Q: The target is a nucleotidyltransferase domain protein from Actinomycetota, possibly just one domain of it.

Target sequence: MYPAAAHPACVRYDTHMTSREAIRRLNRDRKKLRALHVLHIAVFGSTARDEATPHSDVDLLVEFEPGAPVGLFAYVRLLDHLADVMNSRIDLATPGALRPEMRDEIMAEAIRAF

Starting minibinder: NKILDELEKARKNKDAEGLQKVLNELIEYAQSTGLDKYSMVKRGIEVLRKMYGDPENIDIEEFASELKEFYDYLMKLQ

This is the structural model for those sequences.
């Protein structure tokens, strides 16, 4: 007689996004990100410091290919795509948009995926 | 169309508050027509509000250009 199997998979496990997992997901998606004009991408903020909670946004620093025509909707498409990849809310920054007083701190903590 | 005329007037006059009014009108249009249920529209609203919600330090030409992109996208969805 088969005993009924316990079903532990019904319990959701709340986990935070780690820097290691974020980097892994970005590298697995590298070809798609290249097609969206991404030259380099890095994680910073609470995720890079391993201080993220399940409700934290994932902070990403993106550098686009020189001369890429990135307007509003290219930016929105990248945000949508990264939110799907990370299964999380995404906050994007570019190096040129960083305030000079914050740039050194962000660049020092950033963990580059590619 | 009235929204495009307002956009061009605000751009020419370097009127950051005028551009913010255009943004609000486009958001209200998207909401009233149900277009704001599409993810690209939701994300566009989110980006525009975050980048241009504070009238200080607004790049007029950039804001106007992105409002025009948003307008064109909404019209394409109809």
């Amino acid at each position: 007689m088969y005993p009924a199997a316990a079903h532990p998979a019904c319990v959701r496990y709340d986990t935070h996004m780690t820097s290691r997992e974020a980097i892994r997901r970005l590298n697995r998606d590298r070809k798609k990100l290249r097609a969206l004009h991404v030259l380099h991408i890095a994680v910073f903020g609470s995720t890079a410091r391993d201080e993220a909670t399940p409700h934290s946004d994932v902070d990403l620093l993106v550098e686009f290919e020189p001369g890429a025509p990135v307007g509003l909707f290219a930016y929105v498409r990248l945000l949508d795509h990264l939110a799907d990849v990370m299964n999380s809310r995404i906050d994007l920054a570019t190096p040129g948009a960083l305030r000079p007083e914050m740039r050194d701190e962000i660049m020092a903590e950033a963990i580059r995926a590619f | 169309n009235k929204i495009l005329d307002e956009l061009e007037k605000a751009r020419k006059n370097k009127d950051a508050e005028g551009l913010q009014k255009v943004l609000n009108e486009l958001i209200e249009y998207a909401q009233s027509t149900g277009l704001d249920k599409y993810s690209m529209v939701k994300r566009g609203i989110e980006v525009l509000r975050k980048m241009y919600g504070d009238p200080e330090n607004i790049d007029i030409e950039e804001f106007a250009s992105e409002l025009k992109e948003f307008y064109d996208y909404l019209m394409k969805l109809q």

A: Every structure and outcome here is a computed view of the interface, with nothing measured in a lab.

Q: Does the binder change L48->T reduce its hold on the target?

A: Yes, the predicted hold is reduced, so the starting design stays. L48, in the binder's third helix, packs against target L72, and with threonine the binder has no reliable placement. A shorter, more polar side chain probably covers that leucine poorly.

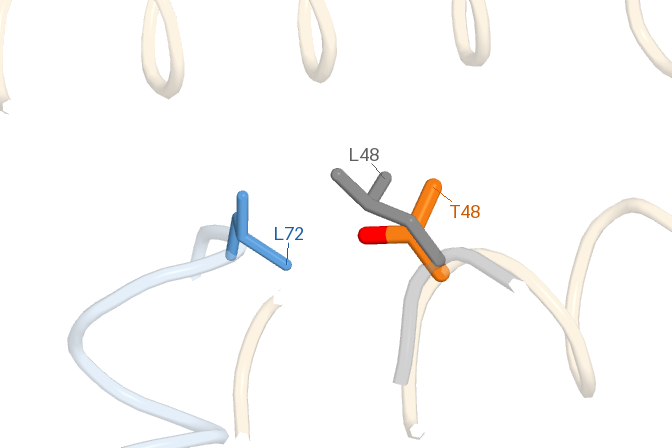
L48->T laid onto the earlier pose near target L72, with the old side chain gray, the new one orange and the target's residues blue. In every panel, a dashed line is a polar contact in that particular model; a bond that most other predictions lack is treated as absent in the text.

Q: How does the E69->V candidate stack up against the running best?

A: Behind it in predicted binding, so it is dropped. E69, in the binder's fourth helix, rests on target L72 and F73 and hydrogen-bonds to the backbone of L72. Valine's side chain cannot make that bond, which may be why no clear binding mode emerges.

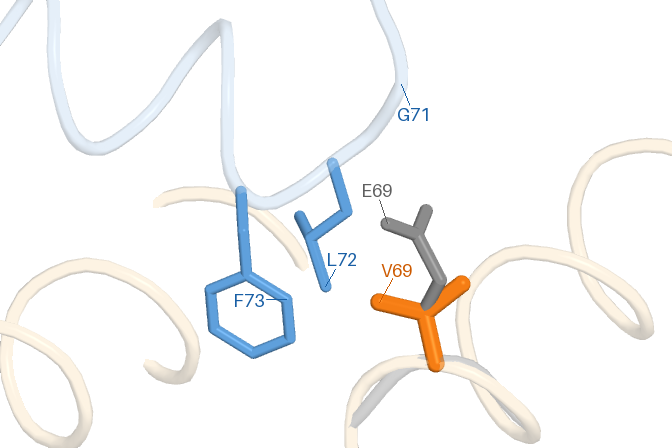
E69->V laid onto the earlier pose, with target G71, L72 and F73.

Q: Tell me if S39->T compromises binding.

A: Yes, binding is predicted to suffer, and serine stays. Binder S39, in the third helix, has no consistent contact with the target, yet with threonine the pose becomes uncertain. The contacts don't explain this.

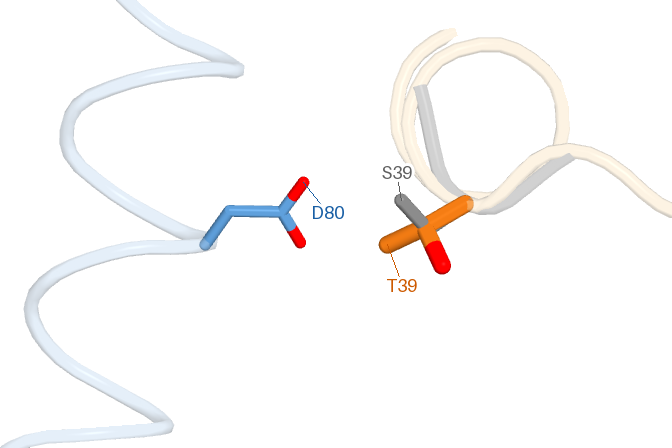
S39->T laid onto the earlier pose, with target D80.

Q: What is the expected effect of E66->W?

A: It is expected to enhance binding greatly, and this candidate becomes the running best. Binder E66, in the fourth helix, touches only target L72, whereas tryptophan lies against G71, L72 and Y75. Its broad ring system probably buries this largely nonpolar surface much better than a charged glutamate can.

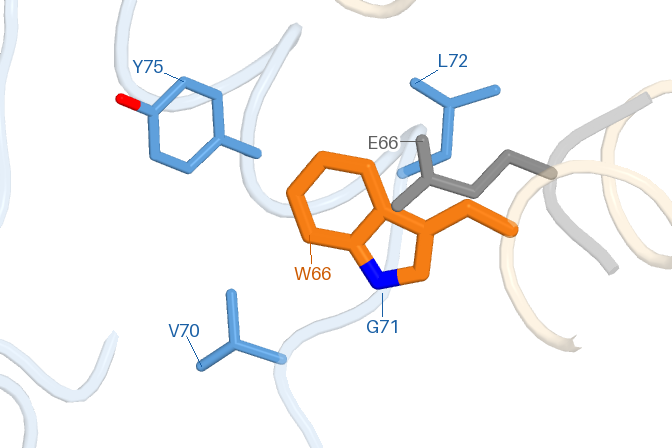
E66->W with target V70, G71, L72 and Y75.

Q: Does L48->Y loosen the binder's hold?

A: Yes, the predicted hold is far weaker, and leucine stays. Binder L48 packs against target L72, but the tyrosine version finds no dependable pose. Since smaller threonine also loses ground, this spot seems to need a nonpolar side chain of about leucine's size.

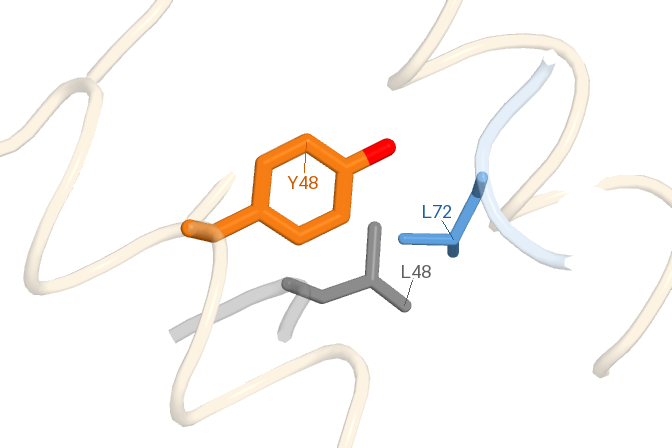
L48->Y with target L72.

Q: How does N57->E compare with the running best?

A: Roughly level in predicted binding, so it is not adopted. N57, in a binder loop, has no lasting target contact in this design. Glutamate rests against target P100 and forms a salt bridge with R103. An exposed charge pair may gain little over contact with water, so new contacts need not mean a better design.

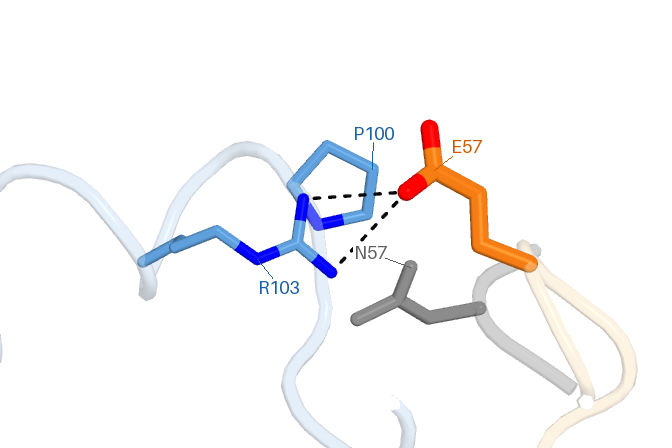
N57->E with target P100 and R103, the old binder laid onto the new pose.

Q: Tell me whether M40->Y together with E69->W compromises binding.

A: Yes, severely in the prediction, and neither is kept. Binder M40, in the third helix, packs against target F73 and V76. Binder E69 now lies against target G71, L72 and F73, hydrogen-bonding to the backbone of the last two. With both replaced by large rings, there is no trustworthy pose, and this candidate alone cannot say which change is responsible.

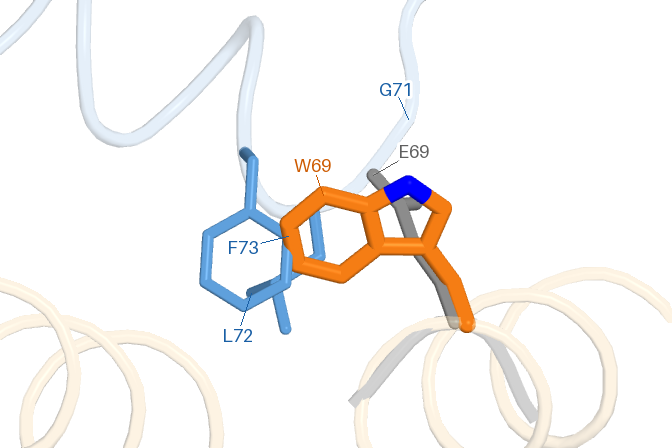
E69->W laid onto the earlier pose, with target G71, L72 and F73.

Q: What should I expect from E69->W alone?

A: It is expected to diminish binding sharply, so it is discarded. The pose is again uncertain, making this change enough for a large loss and leaving the effect of M40->Y unknown. Neither tryptophan nor valine can accept hydrogen bonds from the target's backbone at L72 and F73 as glutamate can, which suggests those bonds anchor the binder.

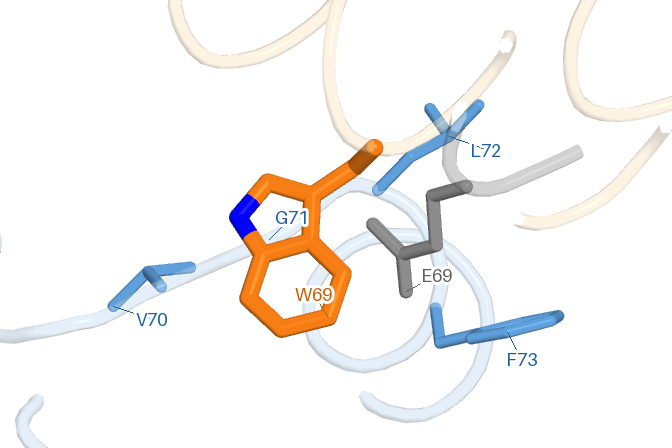
E69->W with target V70, G71, L72 and F73.

Q: Do M40->E and E56->Y together reduce the hold?

A: No, the predicted hold becomes firmer, and both enter the running best. Binder position 40 gives up its packing on target F73 and V76, with glutamate only grazing F73. In the binder's loop, E56 has no regular contact, while tyrosine lies against target R99 and hydrogen-bonds to it. Aromatic rings often pair well with arginine, but neither change appears alone, so the credit cannot be divided.

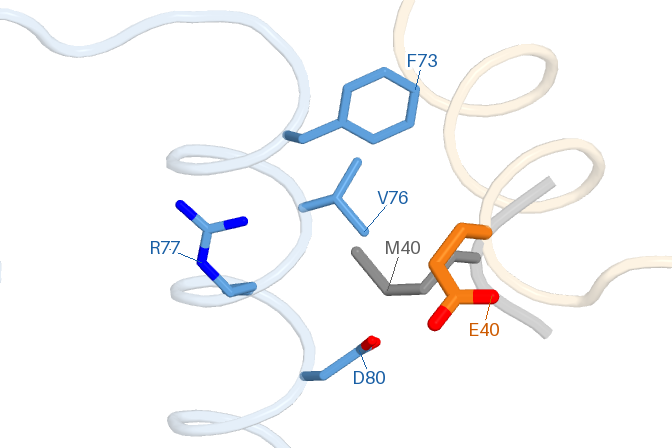
M40->E with target F73, V76, R77 and D80.

Q: How does the V47->Y candidate stack up?

A: Far behind the running best in predicted binding, so valine stays. Binder V47, in the third helix, nestles against target L72, Y75 and V76. Tyrosine keeps Y75 and reaches L79, but loses L72 and V76. The ring is probably too big for the space that valine fills.

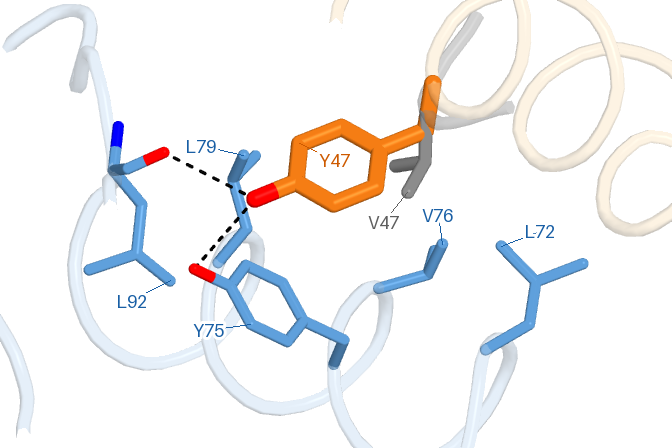
V47->Y with target L72, Y75, V76, L79 and L92.

Q: Tell me if M51->R compromises binding.

A: It doesn't; it is predicted to strengthen it, and the change is carried forward. Binder M51, in the third helix, packs against target A97, while arginine instead hydrogen-bonds to target T94. Binder N57 also gains a hydrogen bond to the backbone of target L98. A long side chain with a polar tip seems to suit this edge of the interface.

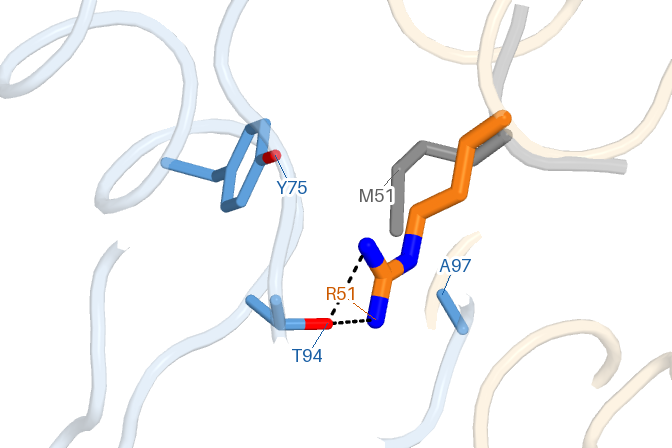
M51->R with target Y75, T94 and A97.

Q: What is the expected effect of R51->G?

A: A large drop in predicted binding, so arginine stays. The hydrogen bond from binder R51 to target T94 disappears, and glycine makes no stable contact in its place. It has no side chain to reach across, and its flexibility may also unsettle the helix.

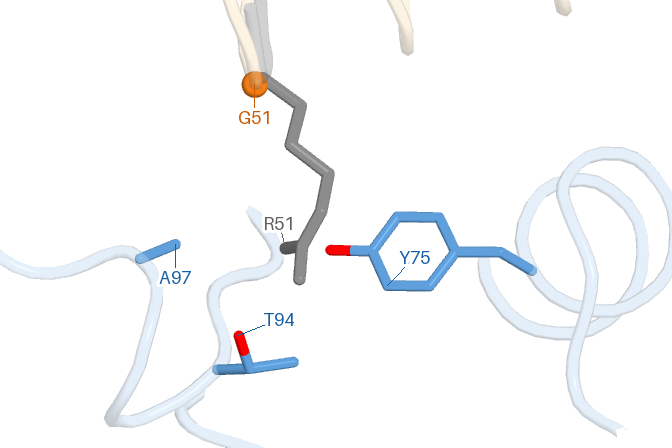
R51->G with target Y75, T94 and A97.

Q: Does R51->H reduce the hold?

A: Yes, the predicted hold is reduced, and the running best is unchanged. Histidine leans on target Y75 instead of bonding to T94, and binder N57 loses its bond to the backbone of target L98. Taken together, the variants at position 51 suggest that both reach and a polar end matter.

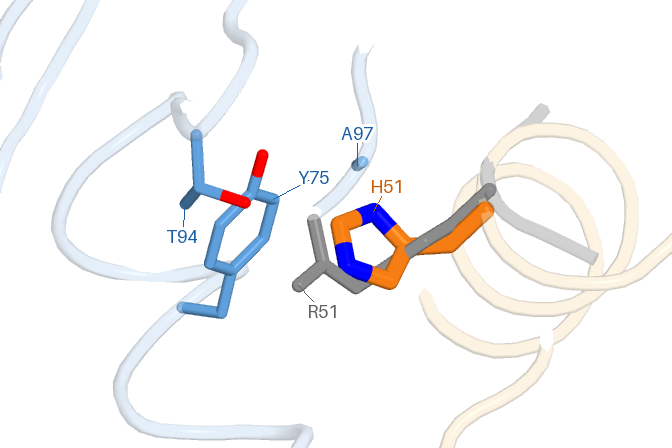
R51->H with target Y75, T94 and A97.

Q: Where does A16->P stand against the running best?

A: About level in predicted binding, and it is not taken up. Position 16 is in the binder's second helix, and neither alanine nor proline engages the target. Proline often disrupts helices, but any such cost does not show in this outcome.

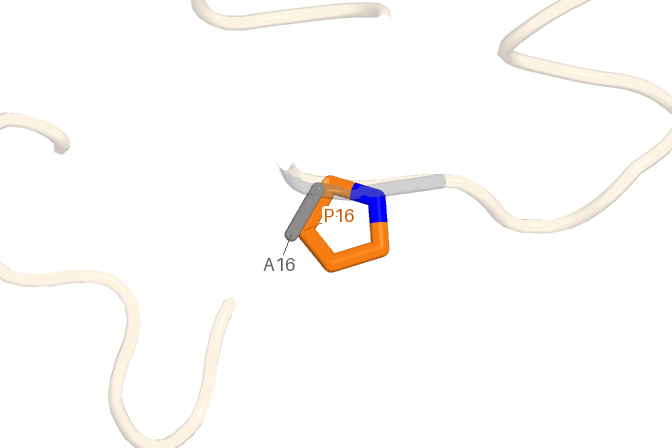
A16->P, with no target residue close enough to be drawn.

Q: Tell me whether P55->E compromises binding.

A: No, it strengthens predicted binding and joins the running best. Binder P55, in the loop, has no persistent contact, and glutamate merely brushes target R99. The larger shifts are around it. Binder R51 and Y56 now pack against target A97, and binder D54 trades its salt bridge with R99 for a backbone hydrogen bond to that residue. The bonds from binder R51 to target T94 and from binder N57 to target L98 are lost. Removing the rigid proline may let the loop settle differently, and the gain suggests that R51 does not depend on T94 to be useful.

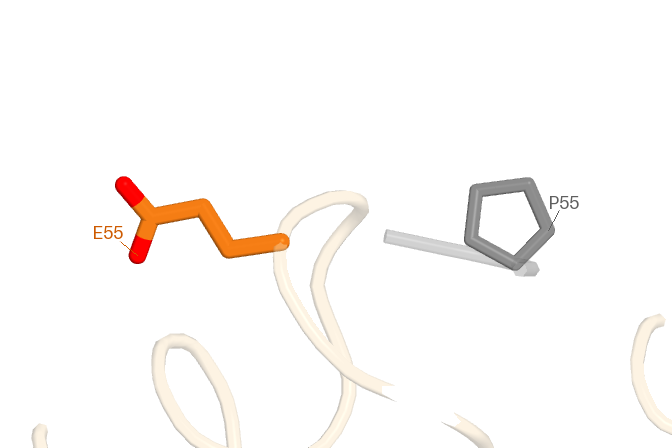
P55->E with the old binder laid onto the new pose and no target residue close enough to be drawn.

Q: What is expected from R43->K combined with N57->E?

A: Essentially no effect on predicted binding, so neither is kept. In the binder's third helix, lysine preserves arginine's packing on target V76 and its salt bridge with D80, and also rests against D80. Binder N57 by now hydrogen-bonds to the backbone of target G96. Glutamate loses that bond and adds contact with target P100, while keeping the packing and backbone-to-backbone bond with A97. The main contacts survive, which fits the level result, though opposing effects could cancel.

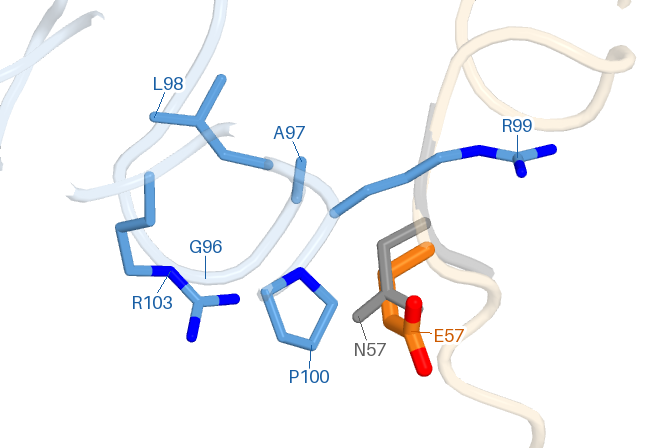
N57->E with target G96, A97, L98, R99, P100 and R103.

Q: Do Y56->K and W66->Y together weaken the hold?

A: Yes, the predicted hold is much weaker, and both are dropped. Binder Y56 packs against target A97, whereas lysine has no settled contact. At binder position 66, tyrosine still touches target G71 and L72 but misses Y75, which tryptophan reaches. Binder R51 moves from target A97 to Y75, and the hydrogen bonds from binder D54 to target R99 and from binder N57 to target G96 vanish. Both sites lose packing, so neither change can be singled out.

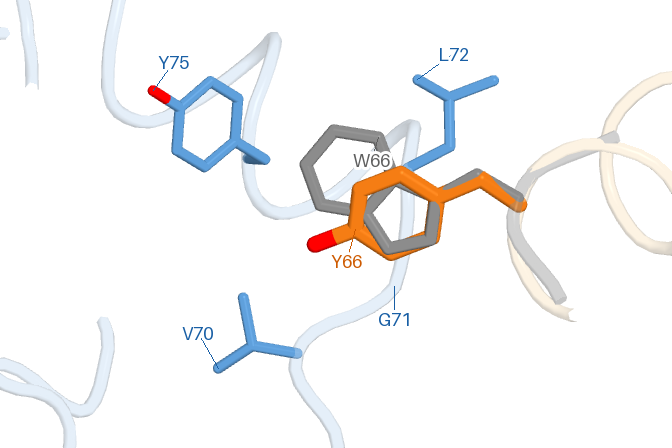
W66->Y with target V70, G71, L72 and Y75.

Q: Which design comes out best overall?

A: The one carrying M40->E, M51->R, P55->E, E56->Y and E66->W. Its predicted binding is far better than the starting design's, and its interface is modelled with confidence.

Final sequence: NKILDELEKARKNKDAEGLQKVLNELIEYAQSTGLDKYSEVKRGIEVLRKRYGDEYNIDIEEFASWLKEFYDYLMKLQ

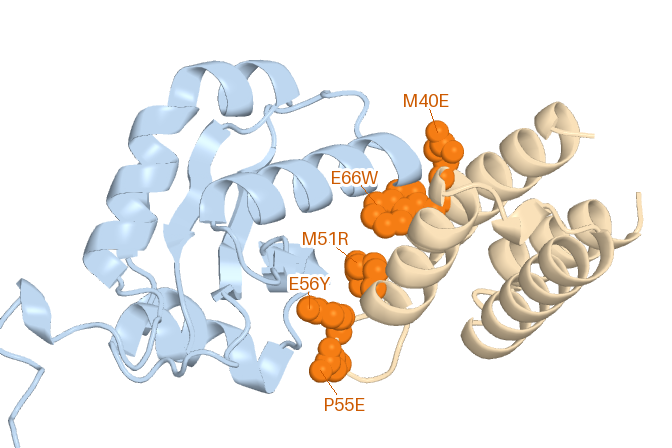
The whole final complex, with the target pale blue, the binder pale orange and the side chains that differ from the start as orange spheres.

Q: What does this target want from a binder?

A: The predictions favor close nonpolar cover of the target's helical patch at L72, F73, Y75 and V76. That means a small valine at binder position 47, leucine at 48 and a broad tryptophan at 66, which gives the largest predicted gain. Binder F70 and Y73 add packing on target L72 and F73, respectively. Glutamate is favored at binder position 69, where it bonds to the target's backbone at L72 and F73.

Around that patch, positive side chains at binder positions 43 and 50 pair with target D80 and D91. Binder R51, Y56 and N57 gather on target A97, with D54 and N57 adding hydrogen bonds along the target's G96 to R99 stretch. Here the predictions favor a long, polar-tipped side chain at binder position 51 and glutamate over proline at 55. Tyrosine at 56 and glutamate at 40 are supported only as a pair.

The predictions argue against bulky rings at binder positions 47, 48 and 69, threonine at 39 or 48, valine at 69, glycine or histidine at 51, and lysine at 56 combined with tyrosine at 66.